Biochemist: The target is ornithine carbamoyltransferase, with this sequence: MQHFLTLLEWPKDELMRLIEEAVFLKREHQTGGNRPVLKGKSLGLIFQKPSLRTRVSFEMGMVHLGGYAFYLSPQEIGLGKRESIADVARVVSGYVDGVMARVFEHEHVEQLAKWSSVPIINGLSDYNHPCQAMADVLTIYEEFGKLAGLKVVYIGDSNNVTRSLLFSAAQFGFHLTIASPEGYEIDAESVKKATAAAGQDIATTTNDAVEAVTDADVVYTDTWTSMGQEEEAEKRRQIFPPFQVNQQLLAKAPSHAIVMHCLPAHRGEEITDEVADGPQSRLFPQAHNRLHAQKAILARLLR

The starting design is a 67-residue minibinder: MSEEQALRRYRRFYDYLLEMYRFVERKYKKAAREGNEEKAAFYKRFMNFYAEELREVREEMREKFGV

Where does it sit?

Structural biologist: Two binder helices lie against a mostly helical site, where the target's Phe24 is surrounded by charged residues, including Arg17, Glu20, Glu21, Arg27 and Glu28. Target loops add Arg35, Val37 and Arg303. Every structure and binding outcome here is a computational prediction, not a measurement.

Biochemist: What does A51G, in the binder's second helix, do?

Structural biologist: Predicted binding is improved, so this becomes the working design. Neither alanine nor glycine holds a contact with the target, and the binder's Glu19 stops packing against target Arg35. The contacts don't explain the gain.

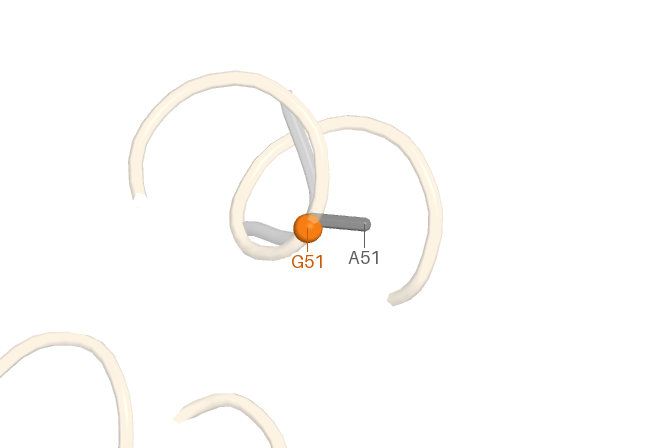
A51G, with no target residue near enough to draw; close-ups show old side chains in gray, new ones in orange and target residues in blue. Only one of the repeated predictions is pictured each time, with dashes for its possible hydrogen bonds; only those that persist from model to model count as bonds in the text.

Biochemist: And R12N/K39R, one mutation in each helix?

Structural biologist: The predicted effect is positive, and both are kept. The binder's Arg12 sits near target Lys41, whereas neutral Asn12 just grazes target Arg303. Removing that repulsion may help. Position 39 remains positively charged beside target Arg27, and the two effects can't be separated.

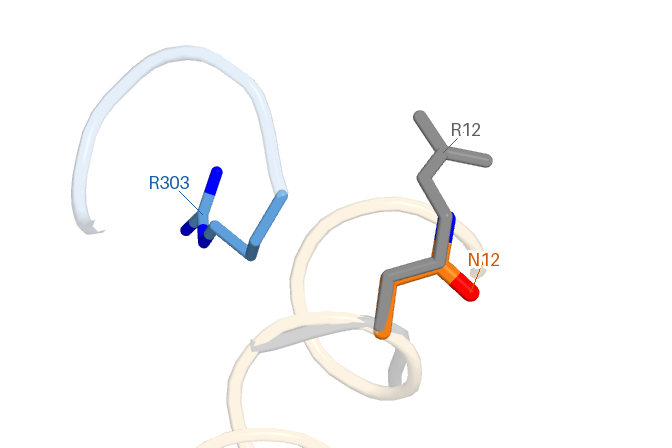
R12N beside target Arg303.

Biochemist: What about E4A/R39A?

Structural biologist: Predicted binding is essentially unchanged, so the working design stays. Binder position 4 has no lasting contact either way. Ala39 removes the like charge near target Arg27 and only brushes it, suggesting that this repulsion costs little.

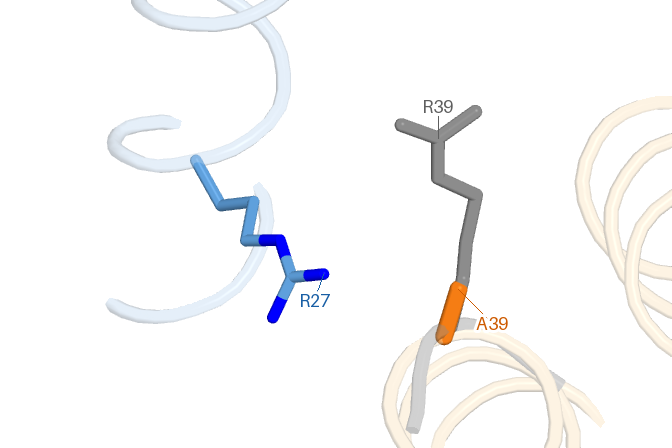
R39A beside target Arg27.

Biochemist: How does F46Y/M47R fare, in the second helix?

Structural biologist: It is expected to reduce affinity and is dropped. The binder's Phe46 rests on target Glu20, Val23 and Phe24. Tyrosine keeps those contacts and adds hydrogen bonds to Glu20, including its backbone, while position 47 stays off the interface. Nothing there accounts for the decline, and either mutation could be responsible.

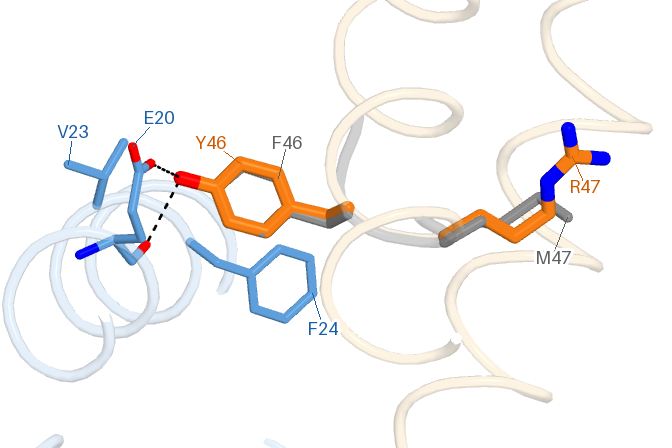
F46Y/M47R with target Glu20, Val23 and Phe24.

Biochemist: And F23M/F49R?

Structural biologist: The predicted effect is strongly negative, so we keep neither. In the working design, Phe23 lies against target Phe24 and Arg35, and Phe49 covers target Arg17, Glu20 and Glu21. The candidate has no reliable placement. Losing two broad rings probably removes important packing, and arginine might also be repelled by Arg17.

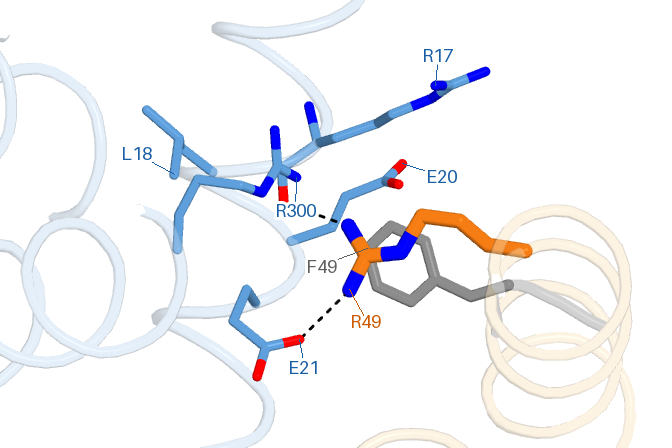
F49R among target Arg17, Glu20, Glu21 and Arg300.

Biochemist: What happens with F13D/E19F, in the first helix?

Structural biologist: This candidate is more likely to bind, by the model, and becomes the working design. The binder's Phe13 leans on target Arg300; Asp13 instead forms a salt bridge with target Arg303. Position 19 trades its salt bridge to target Arg35 for packing against Arg35 and Val37, plausibly because a ring suits arginine's flat end and valine's nonpolar surface. Elsewhere, binder Tyr50 reaches target Phe24, and binder Arg26 no longer crowds Arg35. Neither mutation can take sole credit.

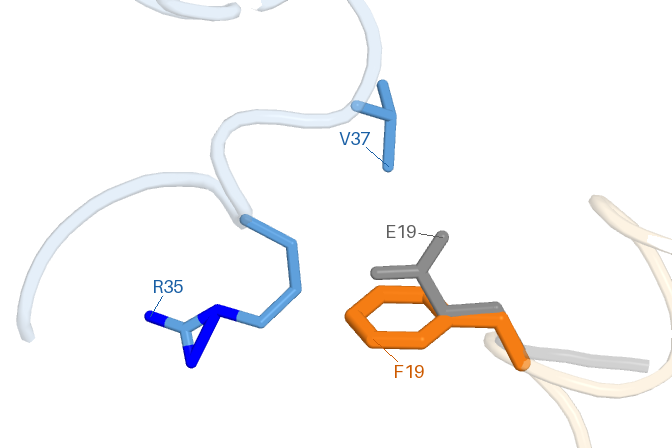
E19F with target Arg35 and Val37.

Biochemist: What does F46M do alone?

Structural biologist: Predicted binding is sharply reduced, and the mutation is discarded. The model can no longer position the binder with confidence. Methionine is hydrophobic too, but flexible and narrow, so the target surface of Glu20, Val23 and Phe24 appears to need a flat ring.

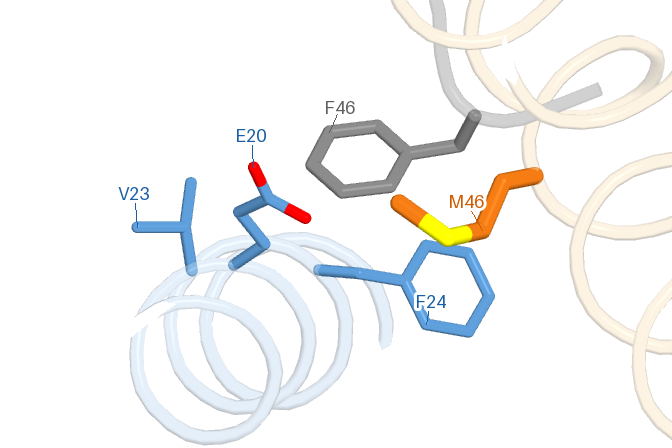
F46M with target Glu20, Val23 and Phe24.

Biochemist: And F23Y/V24I, in the first helix?

Structural biologist: The predicted effect is about neutral, so neither is adopted. Compared with phenylalanine, the binder's Tyr23 gains hydrogen bonds to target Glu28 and Arg35 but loses contact with target Phe24. Ile24 touches that ring just as valine does, and binder Asn12 settles against target Arg303. The gains and the loss may cancel.

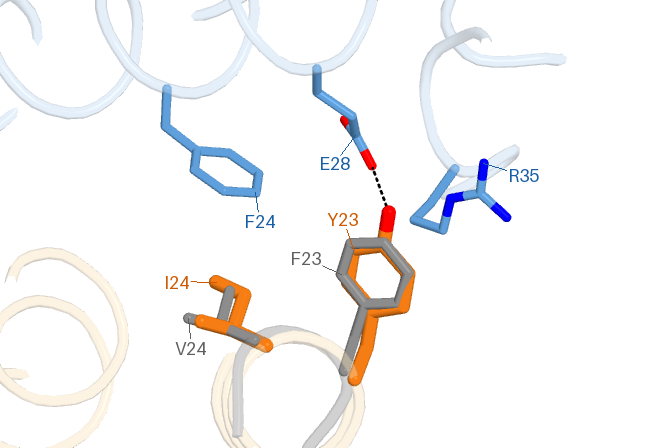
F23Y/V24I with target Phe24, Glu28 and Arg35.

Biochemist: How about Y16Q/F19Y?

Structural biologist: It is expected to reduce affinity greatly, and the working design stands. The binder's Tyr16 hydrogen-bonds to target Glu21 and packs against Val37 and Arg303, while its Phe19 covers target Arg35 and Val37. The candidate's position is too uncertain to read. Glutamine probably cannot replace the tyrosine's reach and surface, though the new hydroxyl at 19 could also contribute.

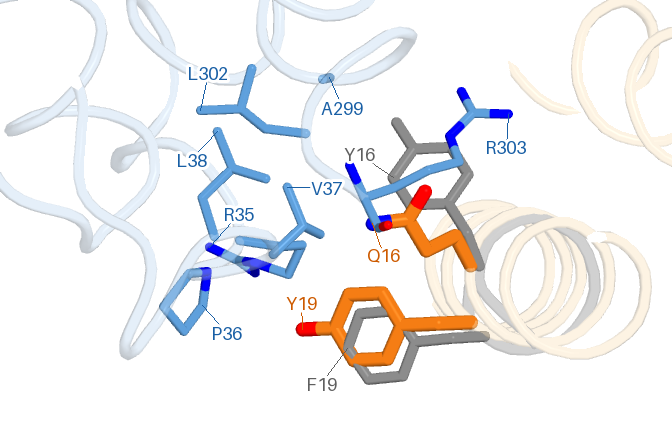
Y16Q/F19Y laid onto the earlier design's pose, near target Arg35, Val37, Ala299 and Arg303.

Biochemist: And Y50L/E53Q, in the second helix?

Structural biologist: The binder is far less likely to bind, by the model, so both are dropped. Its Tyr50 hydrogen-bonds to target Glu21 and touches Phe24, and its Glu53 rests on target Arg17. No dependable arrangement emerges after mutation. Leucine lacks both ring and hydroxyl, making it the likelier cause, but it isn't tested alone.

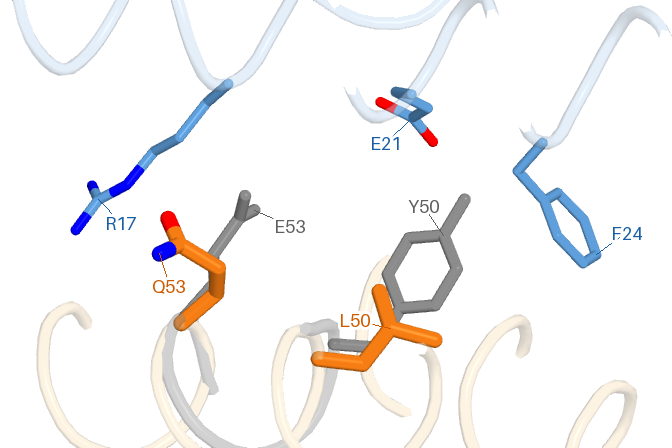
Y50L/E53Q laid onto the earlier design's pose, with target Arg17, Glu21 and Phe24.

Biochemist: What comes of R45A?

Structural biologist: Predicted binding is reduced, so the arginine stays. The binder's Arg45 makes a salt bridge with target Glu20 and a hydrogen bond with target Tyr141; alanine reaches neither. Binder Phe23 gains contact with target Glu28, apparently without compensating. A long, positive side chain seems valuable here.

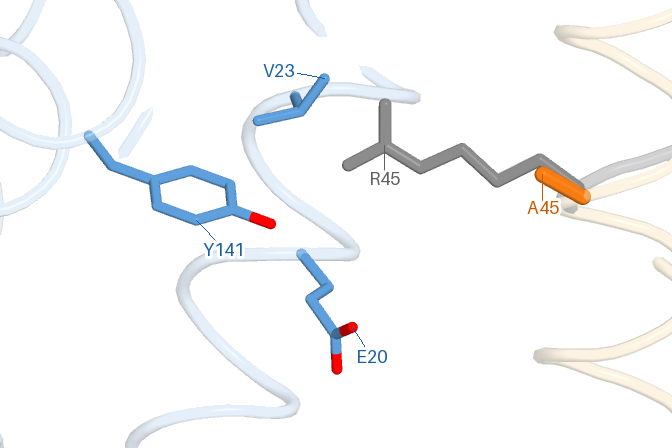
R45A with target Glu20, Val23 and Tyr141.

Biochemist: And E38D/R45Q?

Structural biologist: The predicted effect is very negative, and neither is kept. The model finds no convincing fit. Glutamine lacks the charge that pairs binder Arg45 with target Glu20, and aspartate may be too short to maintain binder Glu38's salt bridge with target Arg27. Both links could be failing together.

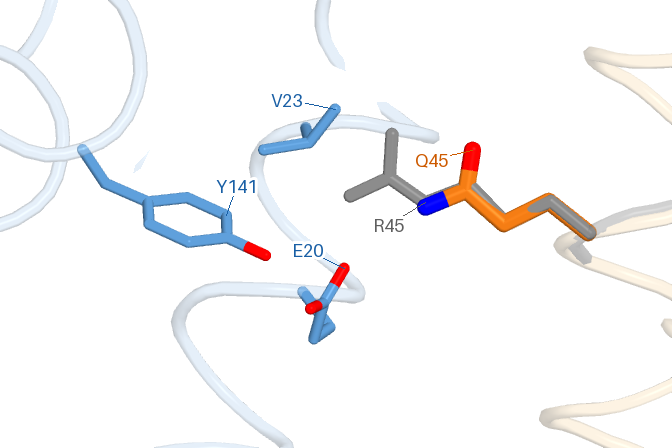
R45Q laid onto the earlier design's pose, with target Glu20, Val23 and Tyr141.

Biochemist: What about F19W/V24K/E38R/R45E, across both helices?

Structural biologist: Predicted binding is drastically reduced, and the set is rejected. There is no trustworthy complex to inspect. Judging from the working design, binder positions 38 and 45 would now face like charges at target Arg27 and Glu20. Lysine would replace a nonpolar contact with target Phe24, and tryptophan would add bulk beside target Arg35 and Val37. Any of these could hurt.

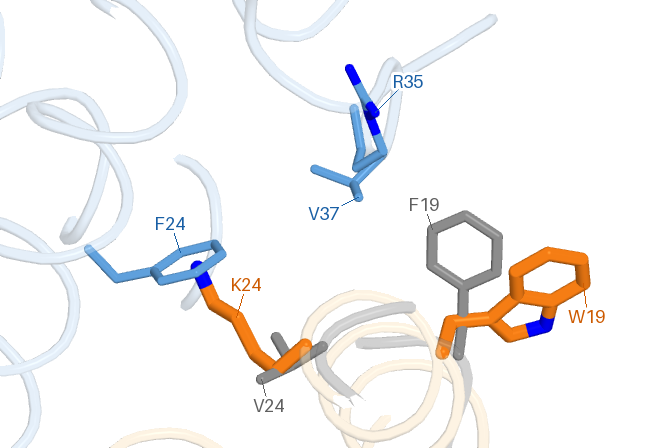
F19W/V24K laid onto the earlier design's pose, with target Phe24, Arg35 and Val37.

Biochemist: And M1L/F23Y/E38D/E56P?

Structural biologist: Predicted binding is about the same, leaving the working design in place. Binder Asp38 and Pro56 lose the salt bridges to target Arg27 and Arg17, respectively. Binder Tyr23 keeps the packing on target Phe24 and Arg35 and adds a hydrogen bond to Glu28. Leu1, like methionine, only skims target Met1, while binder Asn12 hydrogen-bonds to the backbone of target Arg303. The two bridges look dispensable here, though the new contacts may mask their loss.

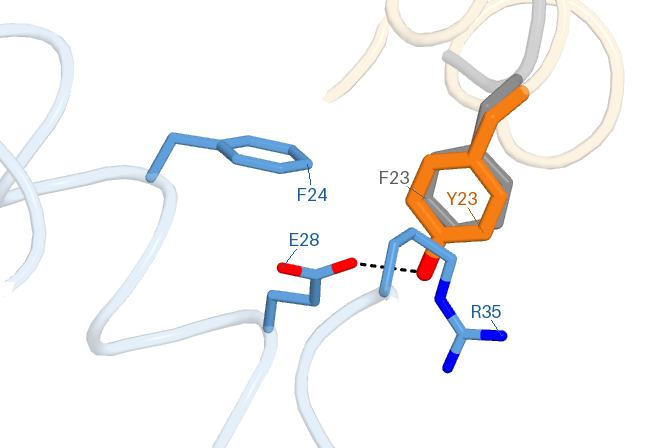
F23Y with target Phe24, Glu28 and Arg35.

Biochemist: How does E4A/M20Y/F46Y/E53M turn out?

Structural biologist: It is expected to enhance affinity, and all four are carried forward. The binder's Met20 touches target Phe24 and Arg35; Tyr20 extends that packing to Val37 and Glu28 and hydrogen-bonds to Glu28. Binder Tyr46 adds hydrogen bonds to target Glu20, keeping contact with Phe24 but not Val23. Met53 lies against target Arg17 as glutamate does, and position 4 remains uninvolved. Binder Asn12 engages target Arg303, while binder Tyr43 leaves Phe24.

Tyr20 is a plausible source of the gain, but isn't isolated. F46Y appears in both an improved and a worsened candidate, so its own effect is unresolved.

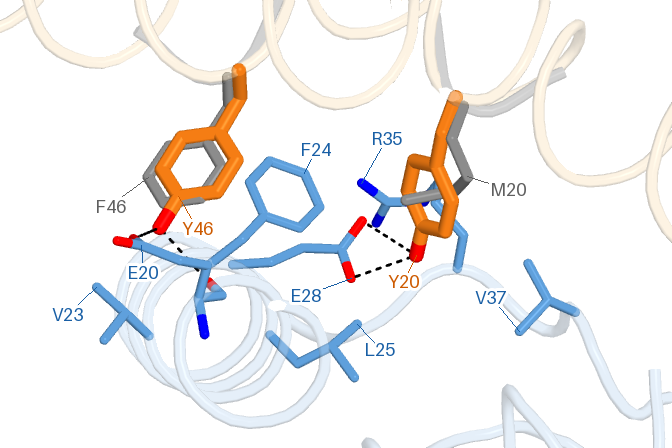
M20Y/F46Y with target Glu20, Phe24, Glu28, Arg35 and Val37.

Biochemist: Which design is best overall?

Structural biologist: That one, combining E4A/R12N/F13D/E19F/M20Y/K39R/F46Y/A51G/E53M. Its predicted binding is much improved over the start, with a confidently modelled interface. Its sequence is: MSEAQALRRYRNDYDYLLFYYRFVERKYKKAAREGNEERAAFYKRYMNFYGEMLREVREEMREKFGV

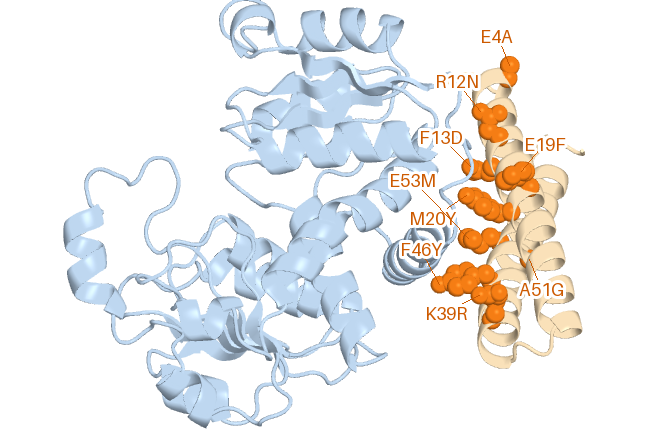
The final complex, with the target in pale blue, the binder in pale orange and side chains that differ from the start as orange spheres.

Biochemist: So what does this target want from a binder?

Structural biologist: The predictions favor an aromatic face with polar partners around it. Binder positions 20, 23, 46 and 50 gather rings around target Phe24, with a small nonpolar residue at 24. Binder Phe19 covers target Arg35 and Val37, and Phe49 lies across target Arg17, Glu20 and Glu21. Tyrosine suits positions where its hydroxyl can reach a target glutamate: 16 and 50 for Glu21, and 20 for Glu28.

Among the binder's charges, the predictions favor Arg45 facing target Glu20, and Asp13, alongside neutral Asn12, facing target Arg303. The salt bridges from binder positions 38 and 56 seem more negotiable.

They disfavor replacing the ring at 46 with methionine or removing the arginine at 45, the two losses shown by single mutations. Combined mutations also argue against giving up rings at 16, 23, 49 and 50, or reversing the charges at 38 and 45. Extra hydrogen bonds alone don't guarantee better predicted binding.